Designing a helical minibinder for the small subunit of exodeoxyribonuclease 7

A tyrosine sits amid a long strip of leucines and isoleucines, offering both an aromatic ring to cover and a hydroxyl group for hydrogen bonding. It belongs to our target, the exodeoxyribonuclease 7 small subunit from the Bacteroidota/Chlorobiota group. Every structure here is a prediction, and every effect on binding is computed from those structures rather than measured.

Here is the target: MAQKKSKSEASFEDSFTRLEKILEQLEGDDCTLEDTIKLYEEGLNLTKVCYDKLNNAELRIKEINKTAKATEVKDYKA

We start from this two-helix binder of 73 residues: MSLIRKRMEEALERFQEHYNEAKEYLKSKDNPEEDEEYAYEIKKEAYEDFAFAIELLNKAADELEEELEELKQ

The two are predicted to dock like this:
């Protein structure tokens, strides 16, 4: 059913904002190597999440464009 | 998007390798902070990796937004 975990899925903006925060934390003077490795792991996961969401959005846009492009091509040739 | 997609996928492979190397270094050292230059290089590399990732994500989002705006017209 649709109501699994309402807080388990982060939006693109939430993930992207967290990634920017990681960048700030890596700049900090008190960031240890252990901190860096933890941030690296989290940052990699967040980057993949952001990328996946953009890929899904691209697929939907391409579906719309494919339909519109096919219509436009017909009009152009006619 | 196909160029940005290719760059992002190559970058993610590189970032994963950098992370794996850093993690192995931390595991293999009793005092990993002893080599201050290498510890600094690892931190710098992580920063550069995610700065580049953010740049690519921004470019991809901008291109998709422009494409979407064209459909609204």
């Amino acid at each position: 059913m649709a109501q699994k975990k309402s807080k388990s899925e982060a939006s693109f903006e939430d993930s992207f904002t967290r990634l920017e925060k990681i960048l700030e934390q890596l700049e900090g003077d008190d960031c240890t190597l252990e901190d860096t490795i933890k941030l690296y792991e989290e940052g990699l996961n967040l980057t993949k999440v952001c990328y996946d969401k953009l890929n899904n959005a691209e697929l939907r846009i391409k579906e719309i464009n494919k339909t519109a492009k096919a219509t436009e091509v017909k009009d152009y040739k006619a | 998007m196909s160029l940005i997609r290719k760059r992002m996928e190559e970058a993610l492979e590189r970032f994963q390798e950098h992370y794996n190397e850093a993690k192995e270094y931390l595991k293999s050292k009793d005092n990993p902070e002893e080599d201050e230059e290498y510890a600094y290089e690892i931190k710098k590399e992580a920063y550069e990796d995610f700065a580049f990732a953010i740049e690519l994500l921004n470019k991809a989002a901008d291109e998709l937004e422009e494409e979407l705006e064209e459909l609204k017209q």

That tyrosine is the target's Tyr40. Substitutions are always in the binder, and we compare each variant with the best design so far, the reference. Because they come in groups, any explanation involving just one is an inference.

We begin with Tyr19 to Asn in the first helix and Ile54 to Asn in the second, a pair predicted to weaken binding. Tyr19 covers the target's Ile37, Tyr40, Glu41 and Leu44, whereas asparagine reaches only Tyr40. Position 54 likewise loses target Leu19 and Glu20. Short polar side chains probably cover these largely greasy surfaces poorly.

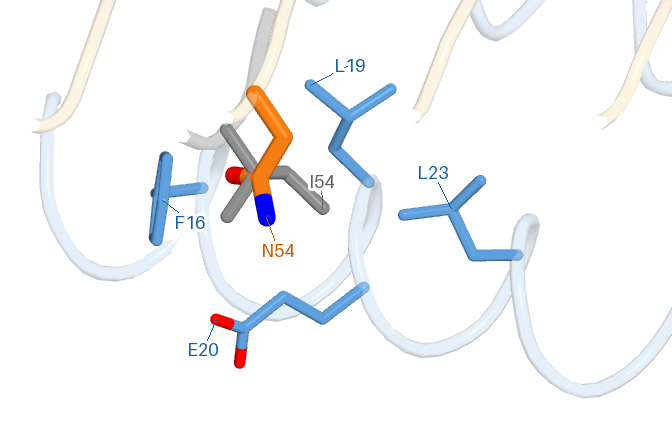
Ile54 to Asn, with the old side chain in gray, the new one in orange, and target Phe16, Leu19, Glu20 and Leu23 in blue. The close-ups each come from a single predicted structure, whose polar contacts are dashed; some don't hold up in repeat predictions, and the text doesn't count them.

Changing Leu12 to Lys and Leu71 to Asp is also expected to give a weaker binder. Leu12 rests against target Thr47 and Lys48, but lysine finds no lasting partner, and the binder's nearby Glu9 lets go of target Tyr51. Near the binder's tail, Asp71 leaves target Ile64 and only grazes Asn65. Charge seems a poor exchange for nonpolar contact.

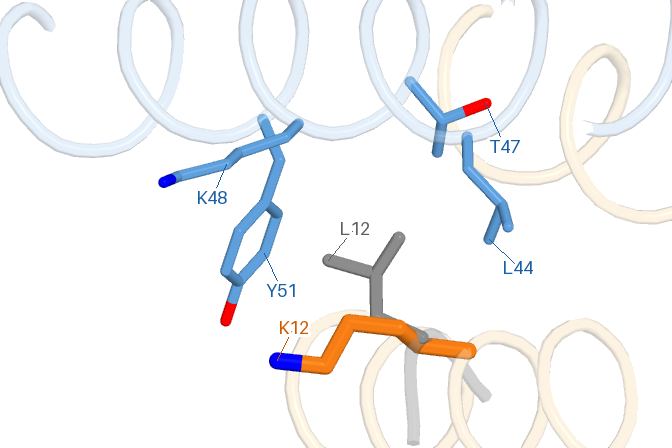
Leu12 to Lys, beside target Leu44, Thr47, Lys48 and Tyr51.

Now take Tyr25 to Ile, Lys43 to Phe, Asp49 to Phe and Phe50 to Trp. The prediction is weaker binding. Phe43 and Trp50 both gain contacts, including a hydrogen bond from the tryptophan to target Thr47. However, position 25 leaves target Leu33, and position 49 gives up its hydrogen bond to target Tyr40. The added aromatic surface apparently does not compensate.

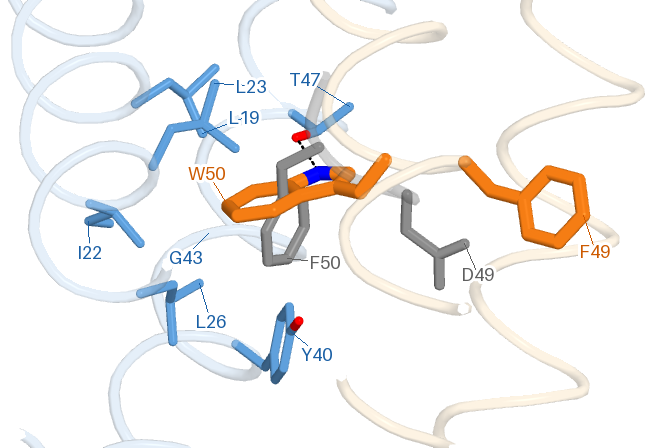
Phe50 to Trp and Asp49 to Phe, with target residues including Leu23, Tyr40 and Thr47.

With Glu9 to Lys, Leu26 to Glu, Pro32 to Leu and Leu57 to Ile, predicted binding stays about the same. Position 9 loses its hydrogen bond to target Tyr51, positions 26 and 32 leave target Leu33, and Glu26 approaches the similarly charged target Glu34. Ile57 may offset this by extending to the target's Phe12 and Leu54.

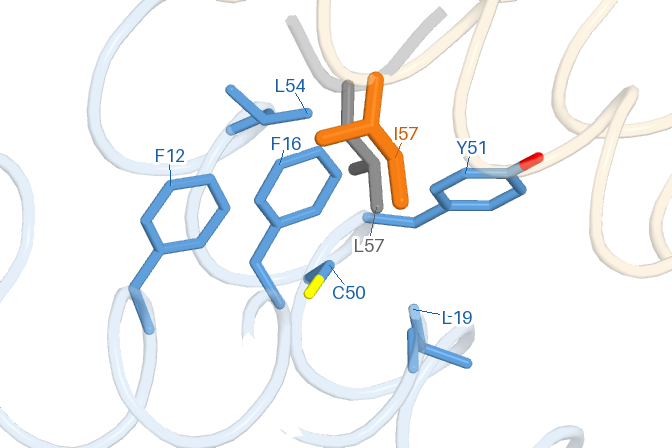
Leu57 to Ile, near target Phe12, Phe16, Cys50 and Leu54.

The variant carrying Glu33 to Gln, Ile42 to Val, Leu57 to Phe and Glu67 to Gln is expected to bind much like the reference. In the connecting loop, Gln33 loses a hydrogen bond to the backbone of target Leu33, while farther along Gln67 loosens from target Ile61. Val42 adds target Thr36 and Tyr40, and Phe57 adds Thr47, Tyr51 and Leu54. Gains and losses plausibly cancel.

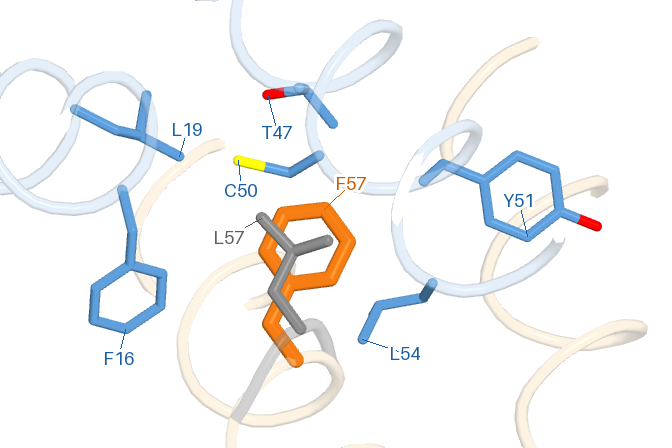
Leu57 to Phe, among target Phe16, Thr47, Cys50, Tyr51 and Leu54.

Ala22 to Tyr with Leu57 to Arg is predicted to weaken binding greatly. The contacts alone do not explain this, since Tyr22 settles against target Ile37 and Tyr40, and Arg57 touches target Phe12, Phe16 and Cys50. One possibility is the cost of burying arginine's charge in a nonpolar patch that accommodates leucine, isoleucine and phenylalanine.

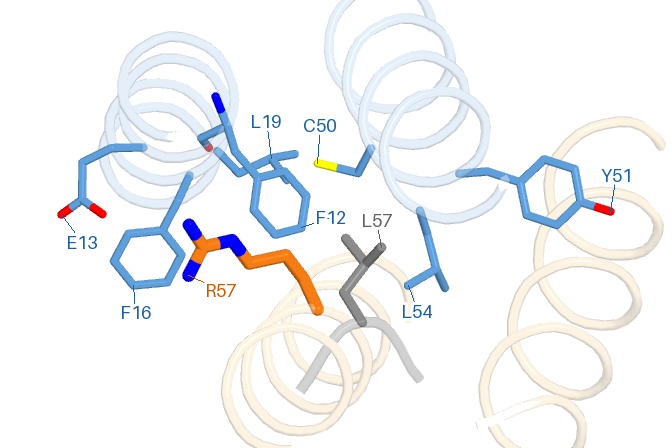
Leu57 to Arg, with target Phe12, Glu13, Phe16 and Cys50.

Next come Arg5 to Val, Phe15 to Tyr, Pro32 to Ala and Glu45 to Arg, which leave predicted binding essentially unchanged. Valine gives up a salt bridge to target Glu58 and a hydrogen bond to Asn55, and lies against Tyr51. Tyr15 loosens from target Leu44, Ala32 leaves target Leu33, and position 45 remains peripheral. Arg5's polar contacts therefore look replaceable.

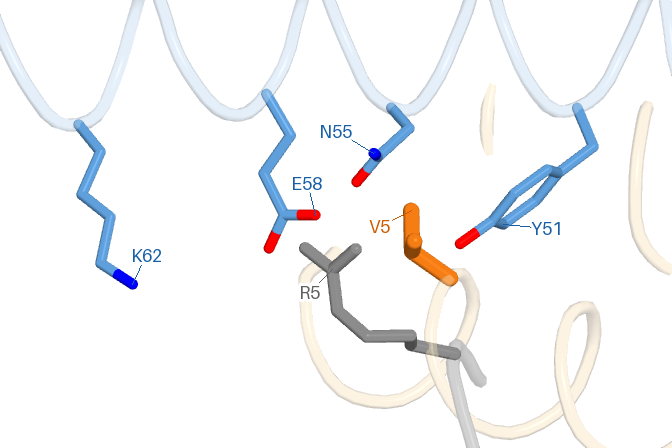
Arg5 to Val, facing target Tyr51, Asn55, Glu58 and Lys62.

Combine Arg5 to Lys with Lys43 to Ile, and we expect a much weaker binder. Lys5 retains the links to target Asn55 and Glu58, which suggests the trouble lies elsewhere. Ile43 moves against target Leu33 and Thr36, while the binder's Glu33 and Ile42 lose their interactions with that leucine. This rearrangement may contribute, though it hardly explains so large a drop.

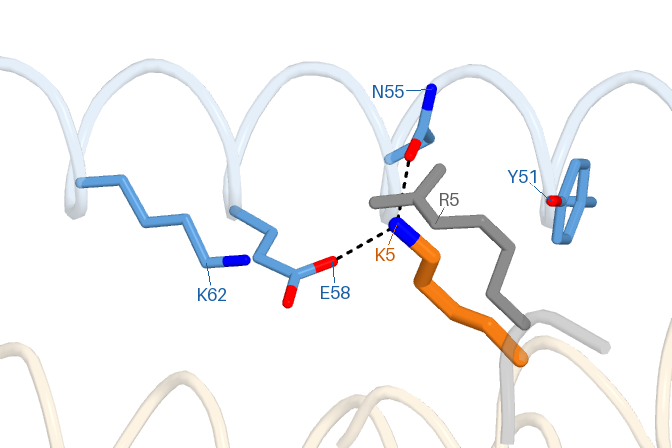
Arg5 to Lys, alongside target Tyr51, Asn55, Glu58 and Lys62.

For Leu26 to Phe and Asp49 to Thr, binding is predicted to weaken. Both positions keep their partners, including the hydrogen bond from position 49 to target Tyr40. Elsewhere, despite some gains, the binder's Tyr19 and Lys23 lose target Ile37, and its Phe50 loses target Leu19. The cost may come indirectly, from a change in how the helices sit.

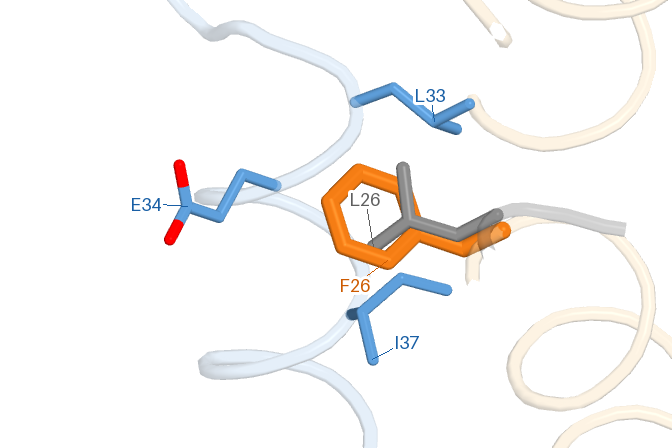
Leu26 to Phe, against target Leu33, Glu34 and Ile37.

Lys23 to Arg and Leu68 to Val make little difference to predicted binding. Position 23 still lies against target Ile37, and position 68 against target Ile61. Each substitution preserves the side chain's character, positive in one case and nonpolar in the other, which probably accounts for the tolerance.

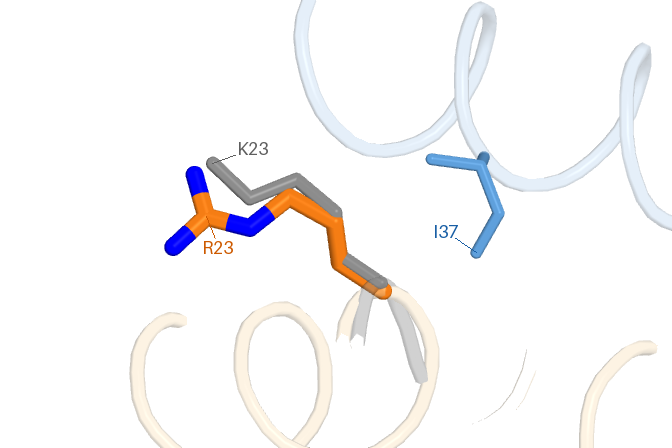
Lys23 to Arg, next to target Ile37.

A variant with Glu45 to Lys and Tyr47 to Ala is expected to bind about as well as the reference. Position 45 only skims target Tyr40 with either charge. More surprisingly, alanine gives up most of the tyrosine's contact with target Leu23, Leu26 and Glu27, including a hydrogen bond. A well-connected side chain, it seems, can still be dispensable.

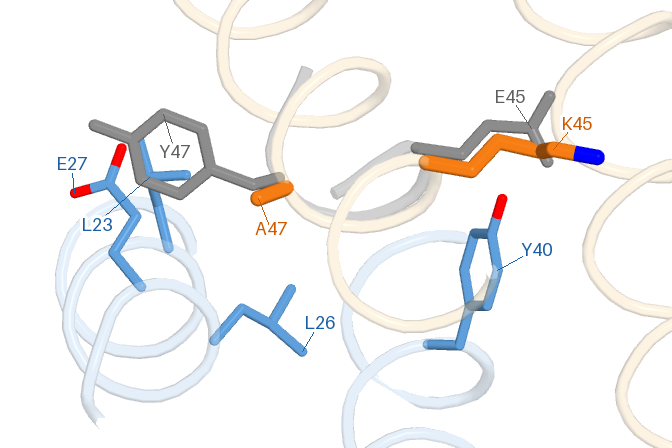
Tyr47 to Ala and Glu45 to Lys, with target Leu23, Leu26, Glu27 and Tyr40.

Together, Glu33 to Tyr, Ala46 to Lys, Leu64 to Val and Glu67 to Val are predicted to weaken binding severely. The binder cannot be placed reliably on the target, so we have no new contacts to interpret. In the reference, Ala46 tucks against target Leu26 and Tyr40. A long, charged lysine might not fit there, but any of the substitutions could contribute.

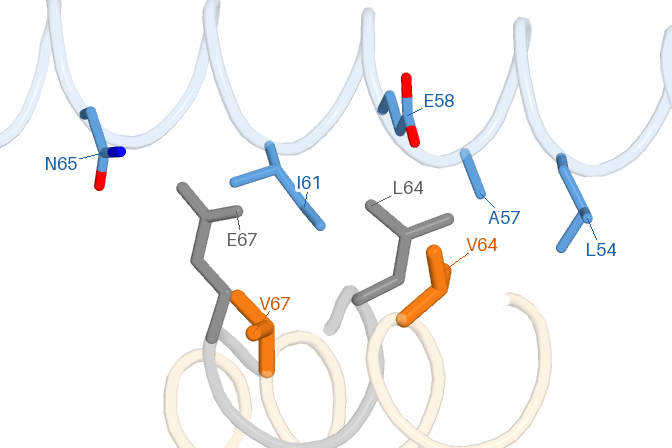
Leu64 to Val and Glu67 to Val, with target Leu54, Ala57, Glu58, Ile61 and Asn65.

Now consider Tyr19 to Ile and Ile42 to Leu. This variant is expected to be a stronger binder. Ile19 keeps target Tyr40, Glu41 and Leu44, where asparagine keeps only the tyrosine. Leu42 shifts from target Leu33 to Thr36 and Tyr40, and the binder's His18 gains a hydrogen bond to Tyr40. The two helices appear to enclose that ring more snugly. We carry both substitutions forward, replacing the starting design as the reference.

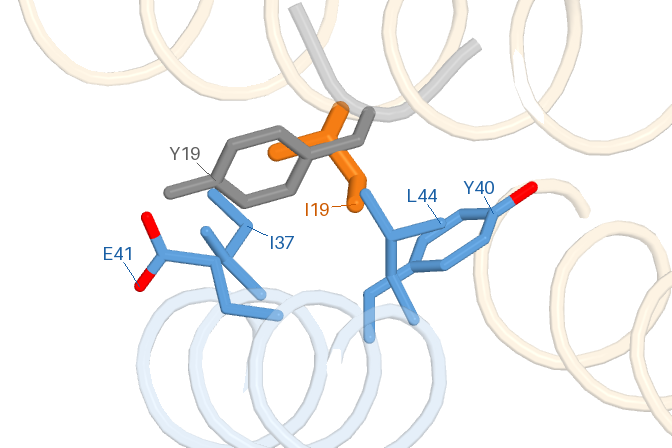
Tyr19 to Ile, beside target Ile37, Tyr40, Glu41 and Leu44.

On this background, Leu12 to Gln, Tyr38 to Ser, Asn58 to Leu and Ala61 to Thr are predicted to weaken binding sharply. Leu12 now spans target Thr47, Lys48 and Tyr51, but glutamine touches only Leu44. Ser38 also loses target Leu33. Closer contact between Leu58 and target Phe16 apparently cannot make up for the lost nonpolar coverage.

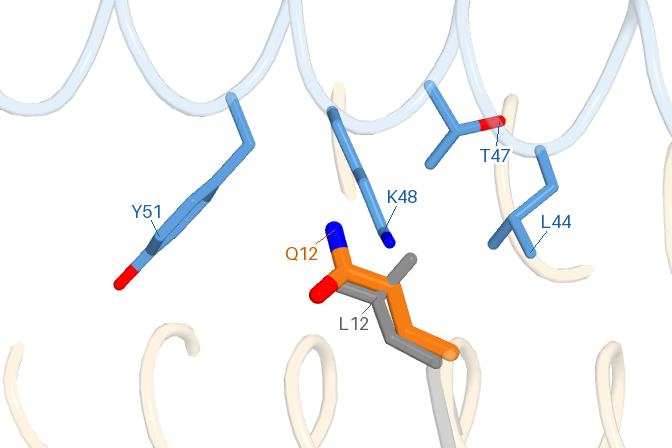
Leu12 to Gln, near target Leu44, Thr47, Lys48 and Tyr51.

Met1 to Asp, Arg5 to Leu, Leu12 to Met and Ala39 to Lys are together predicted to strengthen binding. Flexible, nonpolar Met12 keeps the leucine's partners and adds target Leu44. Leu5 trades a salt bridge for a seat against target Tyr51, Leu54 and Glu58, and Lys39 reaches target Thr32 as well as Leu33. This broader contact probably outweighs any repulsion between Asp1 and target Glu58. All four substitutions enter the reference.

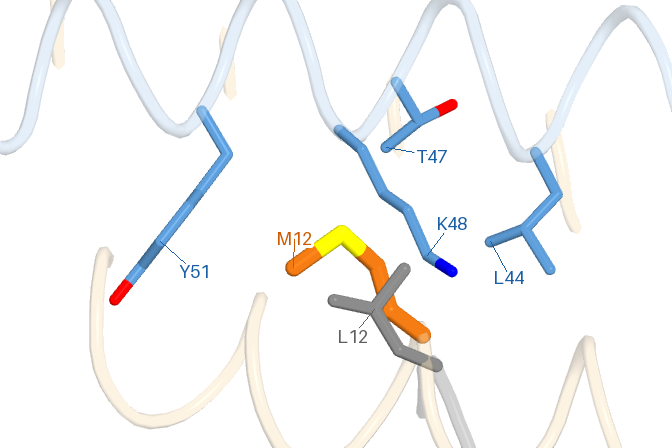
Leu12 to Met, near target Leu44, Thr47, Lys48 and Tyr51.

From there, Leu5 to Ile with Leu71 to Lys is expected to make a weaker binder. Ile5 keeps target Tyr51 but exchanges Leu54 and Glu58 for Asn55. Lys71 leaves the target's Ile61 and Ile64 for Asn65. Both ends of the binder thus give up hydrophobic partners, a likely source of the decline.

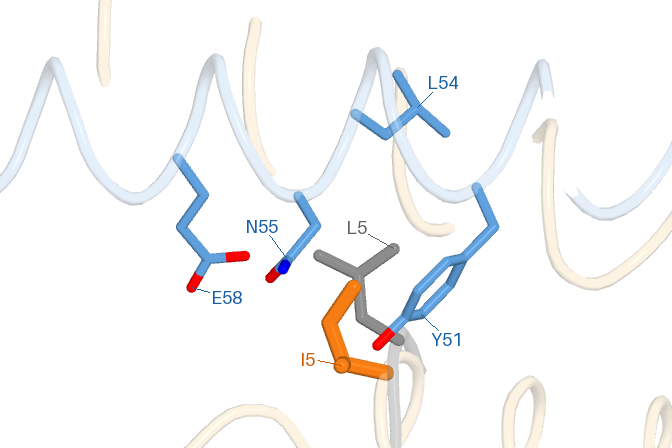
Leu5 to Ile, facing target Tyr51, Leu54, Asn55 and Glu58.

With Phe15 to Thr, Ile19 to Val, Phe50 to Trp and Leu64 to Phe, the prediction is far weaker binding. Val19 no longer reaches target Leu44. Trp50 gains a hydrogen bond to the backbone of target Tyr40 but loses Ile22 and Leu26, while Phe64 exchanges target Leu54 and Glu58 for Ile61. The reference's side chains seem better matched in shape to these surfaces.

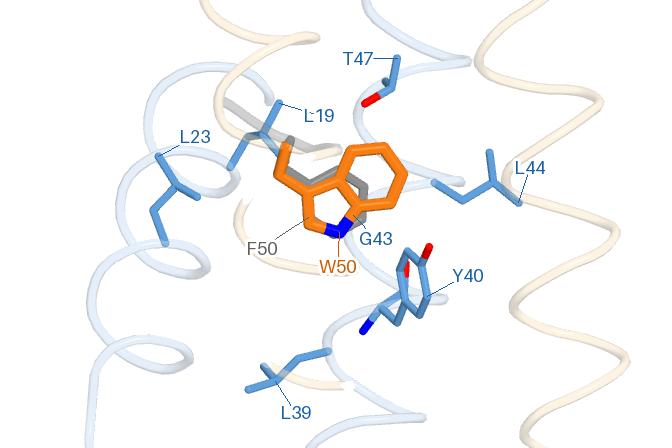
Phe50 to Trp, among target Leu19, Leu23, Tyr40, Gly43 and Leu44.

Lys43 to Arg and Ala51 to Ser leave predicted binding about level, and the reference stands. Arginine preserves the hydrogen bond to the backbone of target Gly28 and the contact with Thr36, as one might expect of another long, positive side chain. Position 51 only brushes target Leu23 either way.

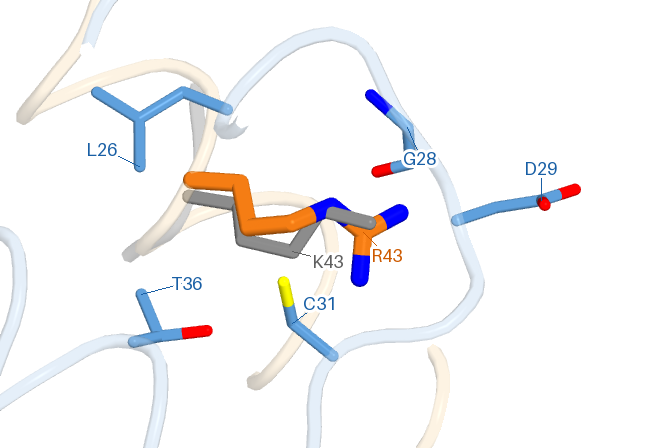
Lys43 to Arg, with target Leu26, Gly28, Asp29, Cys31 and Thr36.

The best design overall therefore carries Met1 to Asp, Arg5 to Leu, Leu12 to Met, Tyr19 to Ile, Ala39 to Lys and Ile42 to Leu. Its interface is modelled with confidence, and it is expected to be a much stronger binder than the starting design.

Its sequence is: DSLILKRMEEAMERFQEHINEAKEYLKSKDNPEEDEEYKYELKKEAYEDFAFAIELLNKAADELEEELEELKQ

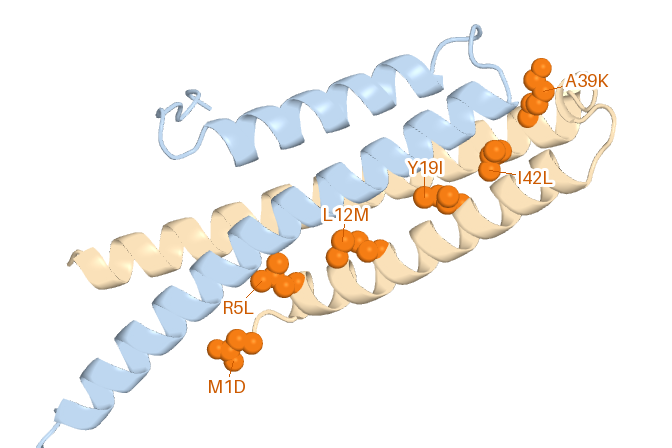
The whole final complex, with the target in pale blue, the binder in pale orange, and side chains that differ from the start as orange spheres.

So what does this target want? The predictions favor well-fitted nonpolar side chains along its helices, with target Tyr40 enclosed by both binder helices. That means the binder's Ile19, Leu42, small Ala46 and Phe50 around the ring, with His18 and Asp49 supplying hydrogen bonds. Toward target Tyr51, they favor leucine at binder position 5 and methionine at 12. Along the binder's second helix, they favor keeping Ile54, Leu64 and Leu71, a hydrophobic residue at 57, and lysine or arginine at 43. Binder positions 45, 47 and 51 look more forgiving.

The predictions disfavor variants with charged or strongly polar replacements at binder positions 12, 54, 57 and 71, with asparagine or valine at 19, or with tryptophan at 50. None of these substitutions is tested alone, so each preference remains an inference. Taken together, they favor covering the target's hydrophobic strip with side chains of suitable shape over simply adding bulk or hydrogen bonds.